# Mutating a nanobody against a winged helix-turn-helix regulator

The target is a winged helix-turn-helix transcriptional regulator from Actinomycetes, possibly one domain of it: MPGSGRRSLLRELSRGELTFGGLKAALPELSDKVLAERLAALVDRGIADRIAHRGYPNRVTYSLTEAGNTLRPLLIELYRTGTRLQELQRGL

The starting nanobody, numbered sequentially rather than by an antibody scheme: QVQLVESGGGLVQPGGSLRLSCAASRSISSFIFVGWYRQAPGKERESVASHVDEDTTIYADSVKGRFTISRDNAKNTVYLQMNSLKPEDTAVYYCTTIDRRTPEESWGQGTQVTVSS

Computed backbone of the complex, before any changes:
Amino acid sequence: MPGSGRRSLLRELSRGELTFGGLKAALPELSDKVLAERLAALVDRGIADRIAHRGYPNRVTYSLTEAGNTLRPLLIELYRTGTRLQELQRGL
Amino acid sequence: QVQLVESGGGLVQPGGSLRLSCAASRSISSFIFVGWYRQAPGKERESVASHVDEDTTIYADSVKGRFTISRDNAKNTVYLQMNSLKPEDTAVYYCTTIDRRTPEESWGQGTQVTVSS
Repeated sequence: MPGSGRRSLLRELSRGELTFGGLKAALPELSDKVLAERLAALVDRGIADRIAHRGYPNRVTYSLTEAGNTLRPLLIELYRTGTRLQELQRGL
Repeated sequence: QVQLVESGGGLVQPGGSLRLSCAASRSISSFIFVGWYRQAPGKERESVASHVDEDTTIYADSVKGRFTISRDNAKNTVYLQMNSLKPEDTAVYYCTTIDRRTPEESWGQGTQVTVSS
């Protein structure tokens, strides 16, 4: 269903810091490209952080920002409402 | 937004090799995602290989061990090395990218790979 992957991604990010591989394992229904697209969008909007960790090798993780955690309940409801609006438009 | 041009396709015998290239119109160092997809006649487009965040590489089971995705940031080019090619690999191959700052996907026009004797 439209929007369910977005809500699931926010839920996983709220649980803590995860790599792309960790998020992919937790959300196998999302393709690699869709997951990358949604993460990029959340980072661009300031809802998630993309953190590069110094290491050997380097590693990248994602987590919710303070703003992201604060907005999460509203964003989940917004995605549910958006899905319903799309269904109503298709049903016309 | 980003223009992508695939090349390197052609006709090859089973067991042969090809290297596909995907030239990008701007720096690929900003891409969070680069990927190769393919579409055979009458079939849905499917993922072949993906490279994410410099630390995650994912291959379809059907190509694992035979195909290798790589990139050359100096040439703004993404590659797909295809070895041990099979007739089942016959398809139009597309590259796609997602920039971490502008999360809209971009696609190339595709390059035909035909594996036949």

All structures here are computed, so every effect on binding is a prediction, not a measurement.

## The CDR loops and the target's charged residues

Q: Round 1 mutates the starting nanobody: Ile32 to Lys in CDR1, with Val52 to Tyr and Asp53 to Gln in CDR2. What happens?

A: The modelled interaction gets much weaker, and no reliable pose emerges. In the starting design, Ile32 grazes the target, Val52 rests against the target's Phe20, and Asp53 forms a salt bridge with its Arg50 and a hydrogen bond with its Tyr62. Neutral glutamine cannot keep that salt bridge, though any of the mutations could be responsible. The starting design remains the parent sequence, the best so far and the basis for the next round.

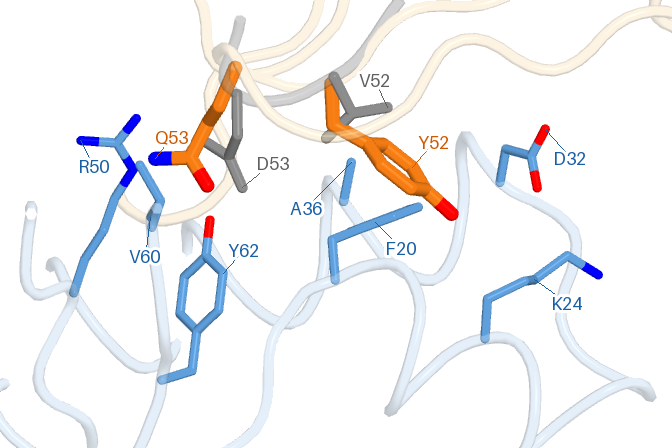
Val52 to Tyr and Asp53 to Gln, laid onto the earlier pose, with old side chains gray, new ones orange and target residues such as Phe20, Arg50 and Tyr62 blue. The close-ups each come from a single predicted structure, whose polar contacts are dashed; the description keeps to bonds found in a majority of the models.

Q: Round 2 changes Arg100 to Lys and Glu105 to Asp, both in CDR3. How does the design respond?

A: The modelled interaction gets stronger, and both mutations enter the parent sequence. Lys100 still faces the like charge of the target's Arg50 but now also packs against it. Asp105 keeps glutamate's salt bridge to the target's Lys33 and adds packing there. Closer fit with unchanged charges may explain the gain, but neither mutation can be credited alone.

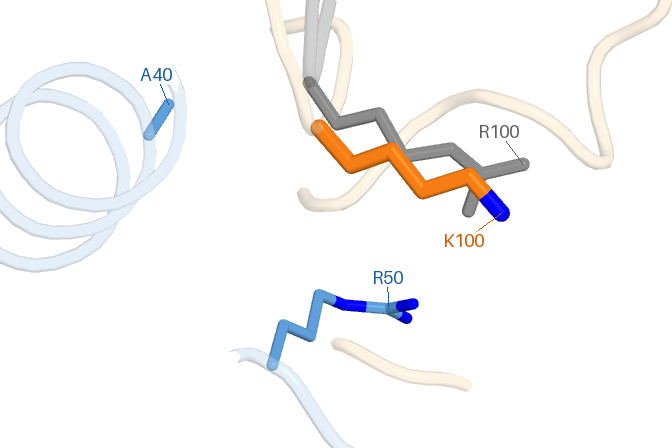
Arg100 to Lys, with the target's Ala40 and Arg50.

Q: What does Asp105 to Asn do in round 3?

A: The modelled interaction is essentially unchanged, so the parent sequence keeps Asp105. Aspartate pairs with the target's Lys33 but also lies near its negative Glu37, while asparagine hydrogen-bonds to both. Giving up an attraction and a repulsion together plausibly evens out.

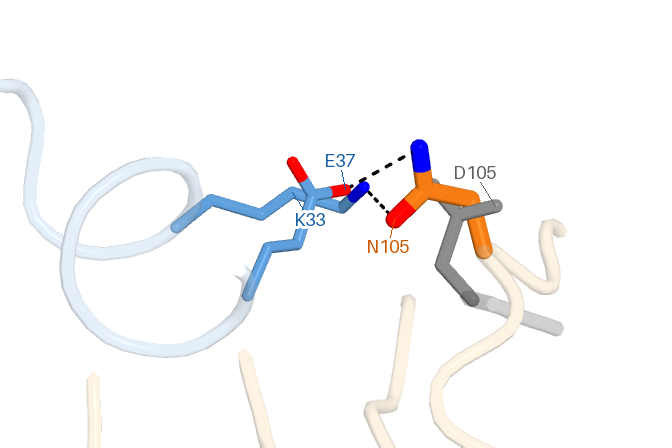
Asp105 to Asn, beside the target's Lys33 and Glu37.

## CDR1 and the target's helical face

Q: Round 4 combines Ile32 to Phe and Val34 to Met in CDR1 with Thr102 to Gly in CDR3. What follows?

A: A stronger modelled interaction results, and all three mutations are carried forward. Ile32 touches the target's Ala36 and Tyr62, and the larger Phe32 also reaches Leu39 and Ala40, a nonpolar patch that suits an aromatic ring. Residue 34 makes no lasting contact either way, and residue 102 only brushes the target.

Elsewhere, the binder's Glu54 gains a salt bridge to the target's Arg50, and Lys100 leaves that arginine. Fuller packing and better charge pairing may both contribute, though the mutations are not tested separately.

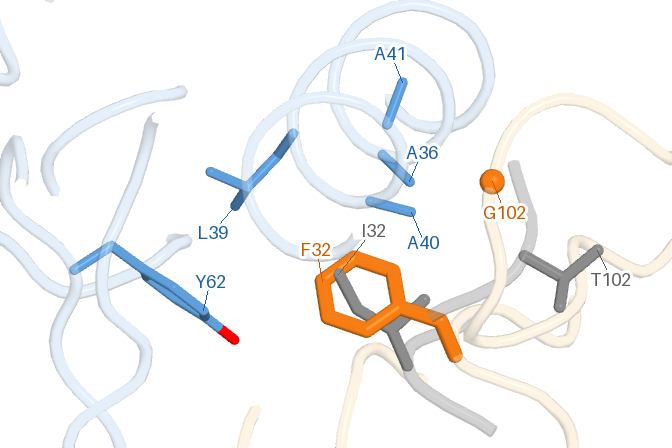
Ile32 to Phe and Thr102 to Gly, with the target's Ala36, Leu39, Ala40, Ala41 and Tyr62.

Q: How does round 5 turn out, with Phe32 to Met, Asp53 to Gly and Glu54 to Leu?

A: The modelled interaction weakens sharply, leaving no trustworthy pose, and the parent sequence stands. The mutations remove the ring on the nonpolar patch and both acids that pair with the target's Arg50. Any of these losses could matter.

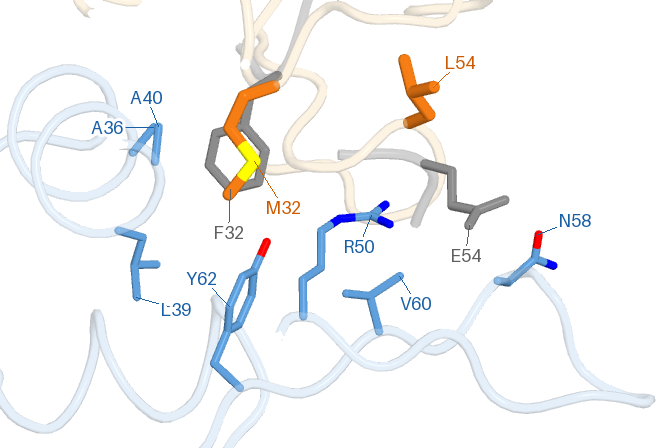
Phe32 to Met and Glu54 to Leu, with target residues including Leu39, Arg50, Val60 and Tyr62.

Q: Round 6 brings Phe33 to Ile in CDR1, Asp55 to Glu in CDR2 and Thr96 to Trp in CDR3. What is the effect?

A: The modelled interaction becomes far weaker, with no dependable placement, so none is kept. In the parent sequence, Phe33 lies against the target's Asp32, Lys33 and Ala36, Thr96 touches that same lysine, and Asp55 hydrogen-bonds to the backbone of the target's Val60. Lost ring packing, crowding by tryptophan or an overlong acid are all possible causes.

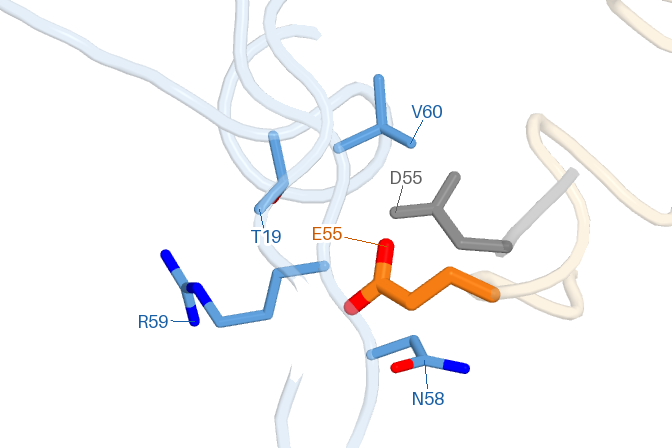
Asp55 to Glu, near the target's Asn58, Arg59 and Val60.

## CDR2 and the neighbouring CDR1 positions

Q: In round 7, what comes of Ser50 to Asp and Val52 to Ile in CDR2?

A: The modelled interaction gets weaker, and the parent sequence is retained. Ser50 only skims the target's Asp32, whereas aspartate presses a like charge against it. The binder's Ile58 also loses contact with that residue. Ile52 meets the target's Phe20 as valine does, so repulsion is the likelier, though unproven, explanation.

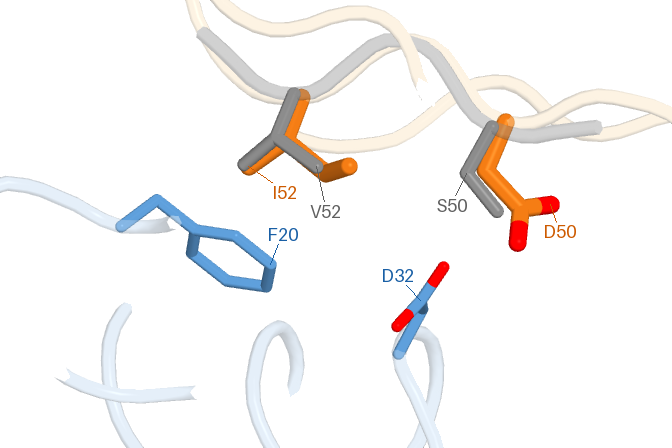
Ser50 to Asp and Val52 to Ile, with the target's Phe20 and Asp32.

Q: Round 8 makes one CDR2 mutation, Ile58 to Phe. How does it fare?

A: It makes the modelled interaction much weaker and is dropped. Ile58 packs against the target's Phe20, Lys24 and Asp32, and phenylalanine touches all of these plus Gly21. The contacts do not explain the loss, and they show that touching more of the target need not mean fitting it better.

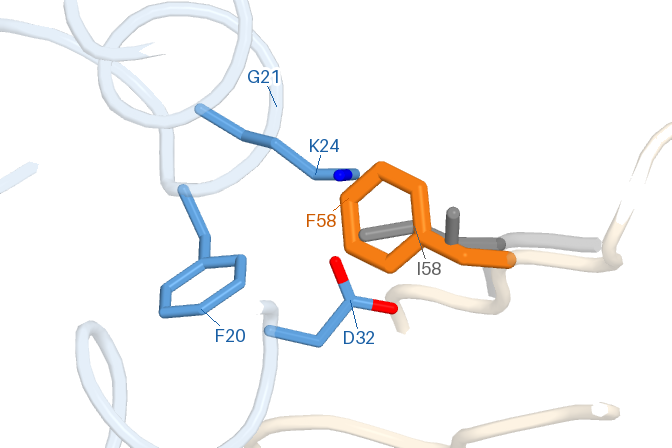
Ile58 to Phe, among the target's Phe20, Gly21, Lys24 and Asp32.

Q: What happens with Phe32 to His in round 9?

A: The modelled interaction is far weaker, so Phe32 stays. Histidine hydrogen-bonds to the target's Tyr62 and the backbone of Ala36, but no longer covers Leu39 or Ala40. The binder's Glu54 also loses its salt bridge to the target's Arg50, and Lys100 returns to that like charge. Polar bonds seem a poor exchange for phenylalanine's broad nonpolar packing.

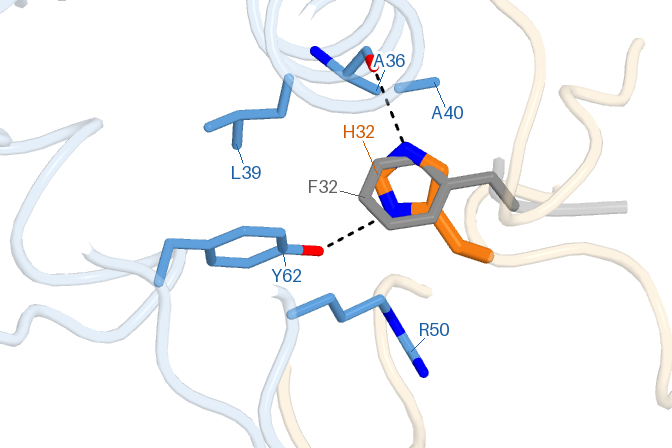
Phe32 to His, with the target's Ala36, Leu39, Ala40, Arg50 and Tyr62.

Q: Round 10 pairs Val52 to Ile with Asp53 to Glu. What results?

A: The modelled interaction loses a great deal of strength, and neither mutation is adopted. Ile52 still meets the target's Phe20, and Glu53 keeps the bonds to its Arg50 and Tyr62. However, residue 53 no longer packs on the target's Val60, and Glu54 loses its salt bridge. The longer acid may unsettle the loop, although Ile52 could share the blame.

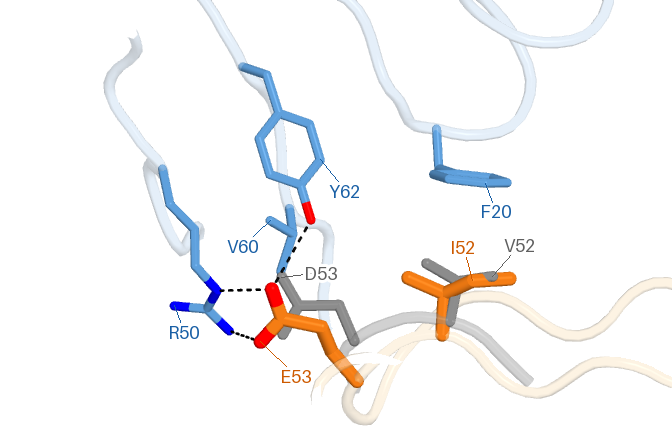
Val52 to Ile and Asp53 to Glu, with the target's Phe20, Arg50, Val60 and Tyr62.

Q: Round 11 introduces Phe33 to Tyr, Ile58 to Asn and Thr96 to Asp. How does the model respond?

A: A much weaker modelled interaction follows, without a credible pose, and the parent sequence continues. All three mutations add polarity where the binder packs around the target's Phe20, Asp32 and Lys33. Burying polar groups there may be costly, and any attraction between Asp96 and the lysine is evidently not enough to compensate.

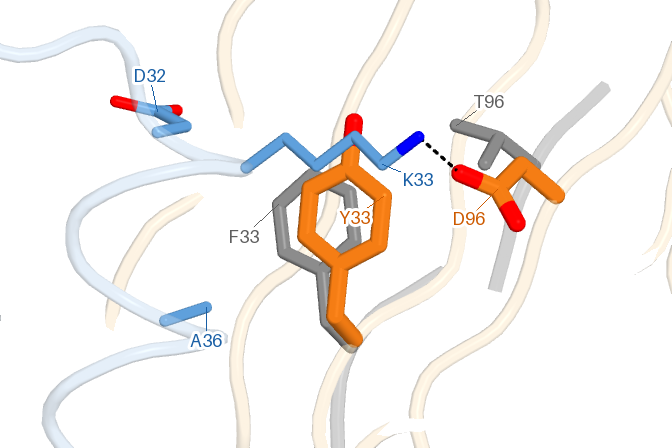
Phe33 to Tyr and Thr96 to Asp, with the target's Asp32, Lys33 and Ala36.

Q: What about round 12, with Phe32 to Val, Ser50 to Tyr and Asp53 to Gly?

A: The modelled interaction falls off steeply, the pose is uncertain, and the mutations are discarded. Valine offers the nonpolar patch less surface, tyrosine adds bulk beside the target's Asp32, and glycine has no side chain for its Arg50 or Tyr62. Their separate effects are unknown.

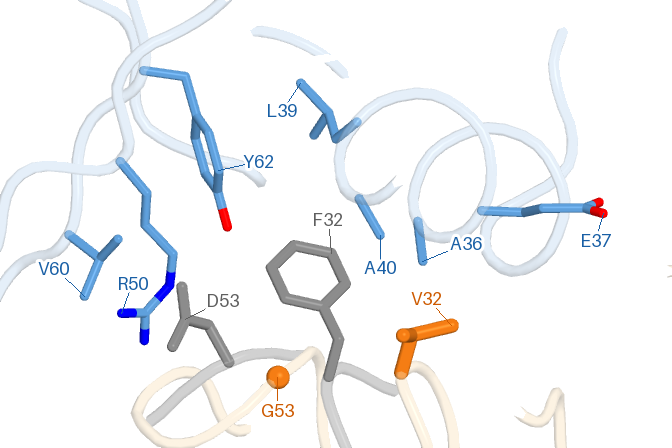
Phe32 to Val and Asp53 to Gly, with target residues including Ala36, Leu39, Arg50 and Tyr62.

Q: Round 13 reverts Phe32 to Ile and Met34 to Val, and adds Ile58 to Phe. Where does that lead?

A: It leads to a weaker modelled interaction, so the parent sequence holds. Ile32 misses the target's Leu39 and Ala40, Val34 has no stable contact, and Phe58 only grazes the target's Asp32. The binder's Glu54 loses its salt bridge and Asp55 its backbone hydrogen bond. The drop is smaller than with Phe58 alone, which suggests that these effects do not simply add.

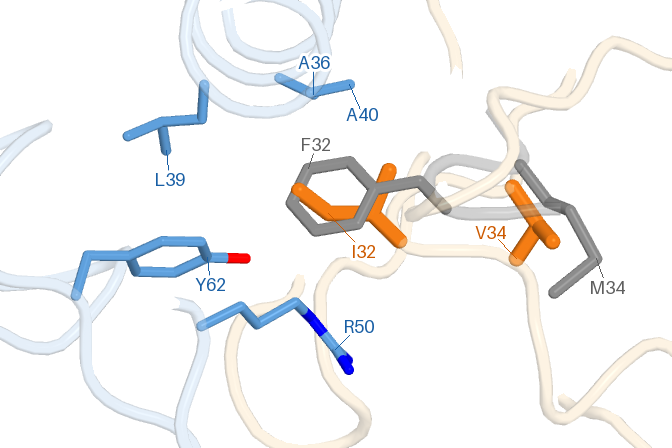
Phe32 to Ile and Met34 to Val, with the target's Ala36, Leu39, Ala40, Arg50 and Tyr62.

## The target's strands and the binder's CDR3

Q: In round 14, how does Glu54 to Tyr affect the design?

A: The modelled interaction gets far weaker, and Glu54 is kept. Glutamate pairs with the target's Arg50 and packs on its Val60, while tyrosine makes no persistent contact. The binder's Asp55 also slips off the target's Arg59. This single mutation suggests that the acid helps hold CDR2 against the strands.

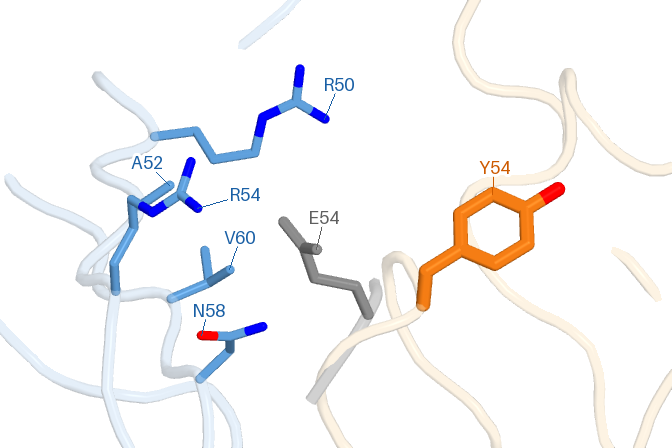
Glu54 to Tyr, with target residues including Arg50, Arg54 and Val60.

Q: Round 15 tries Asp53 to Tyr. What is the result?

A: The modelled interaction weakens greatly, so Asp53 remains. Aspartate's links to the target's Arg50, Val60 and Tyr62 give way to a backbone hydrogen bond with Arg50. The binder's Asp55 picks up a bond to the target's Tyr62 but loses the one to Val60, and Glu54 loses its salt bridge. A short acid at 53 appears to organize the surrounding loop.

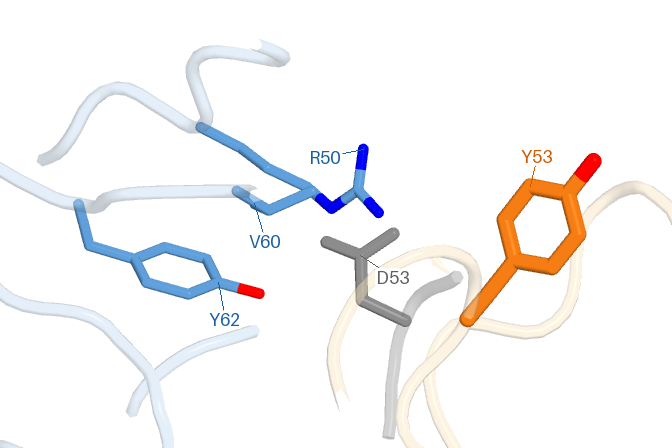
Asp53 to Tyr, with the target's Arg50, Val60 and Tyr62.

Q: What do Glu54 to Asp and, in CDR3, Arg101 to Ser do in round 16?

A: Together they weaken the modelled interaction, and neither is carried forward. Asp54 still touches the target's Val60 but forms no salt bridge with its Arg50, probably for lack of reach. The binder's Asp53 and Asp55 lose their hydrogen bonds too. Residue 101 only brushes the target's Asp44 either way, which points toward position 54 without isolating it.

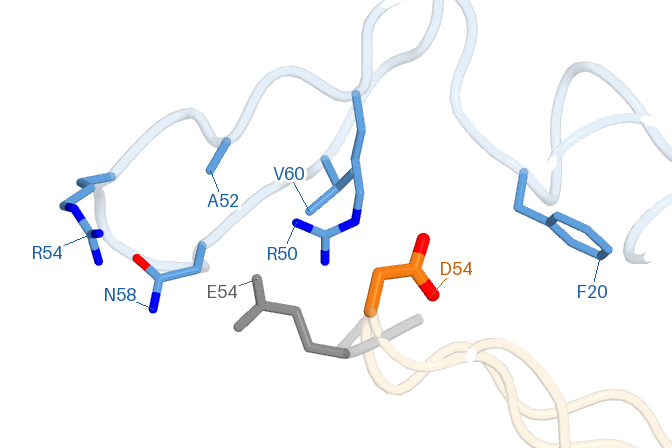
Glu54 to Asp, with target residues including Arg50, Asn58 and Val60.

Q: Round 17 combines Phe32 to Ile, Glu54 to Asp and, in CDR3, Pro103 to Gly. What happens?

A: The modelled interaction gets weaker, leaving the parent sequence in place. Ile32 keeps the target's Ala36 and Ala40 but not Leu39 or Tyr62. Asp54 has no lasting contact, and Gly103 loses proline's light touch on the target's Glu37. The binder's Asp55 and Ile58 also shed packing, so the loss may be spread across the interface.

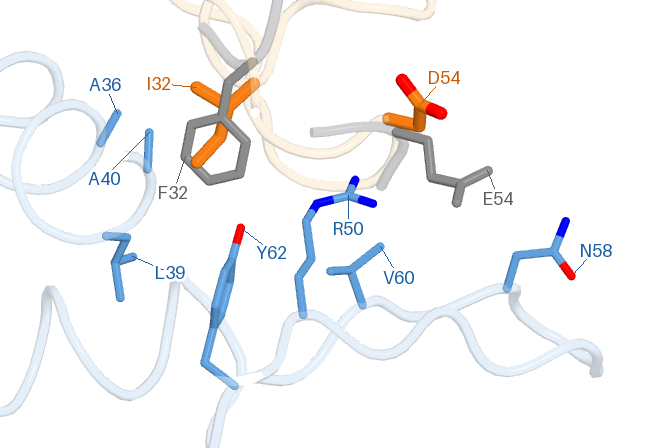
Phe32 to Ile and Glu54 to Asp, with target residues including Ala36, Ala40, Arg50 and Tyr62.

Q: How does Asp99 to Arg, in CDR3, play out in round 18?

A: The modelled interaction gets stronger, and Arg99 joins the parent sequence. Both side chains only skim the target's Ala40, so direct contact does not account for the gain. Nearby, the binder's Gly102 gains a backbone hydrogen bond to the target's Asp44, and Pro103 packs on its Ala40 and Asp44. The charge reversal may help by reseating CDR3.

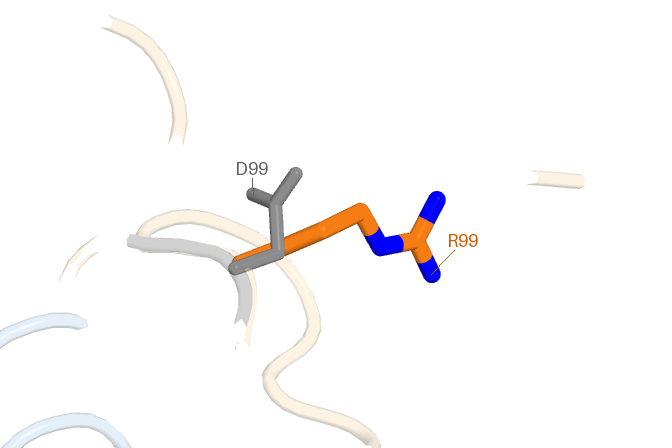
Asp99 to Arg, with no target residue near enough to be drawn.

## The whole interface

The round 18 design is the best overall, with a confidently predicted pose and a modelled interaction far stronger than at the start. It carries Ile32 to Phe, Val34 to Met, Asp99 to Arg, Arg100 to Lys, Thr102 to Gly and Glu105 to Asp.

Its sequence: QVQLVESGGGLVQPGGSLRLSCAASRSISSFFFMGWYRQAPGKERESVASHVDEDTTIYADSVKGRFTISRDNAKNTVYLQMNSLKPEDTAVYYCTTIRKRGPEDSWGQGTQVTVSS

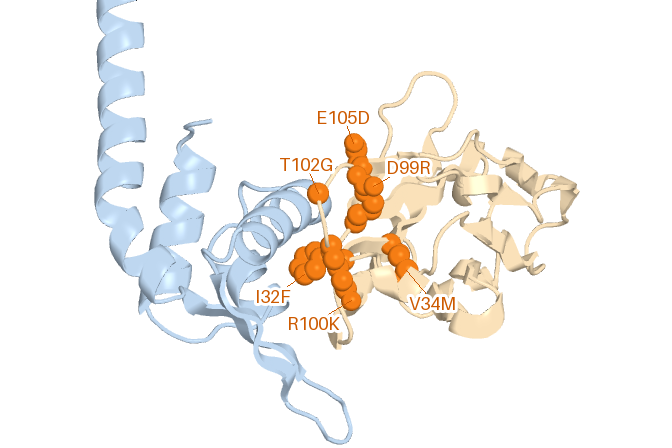
The final complex, target pale blue and binder pale orange, with side chains that differ from the start as orange spheres.

On the target's helices, the predictions favor nonpolar packing: Phe32 over the target's Ala36, Leu39, Ala40 and nearby Tyr62, and Val52 and Ile58 against its Phe20. The binder's Phe33, Tyr37, Thr96, Ile98 and Trp107 surround the target's Lys33, with either Asp or Asn at binder position 105. Arg99 is favored too, apparently by helping Gly102 and Pro103 meet the target's Asp44.

On the strands, the predictions favor acids of particular lengths: a short Asp53 for the target's Arg50 and Tyr62, and a longer Glu54 for the same arginine, with Asp55 bonding to the backbone of the target's Val60. They disfavor histidine at binder position 32, phenylalanine at 58, tyrosine at 53 or 54 and, less certainly, swapped acid lengths or a negative charge facing the target's Asp32.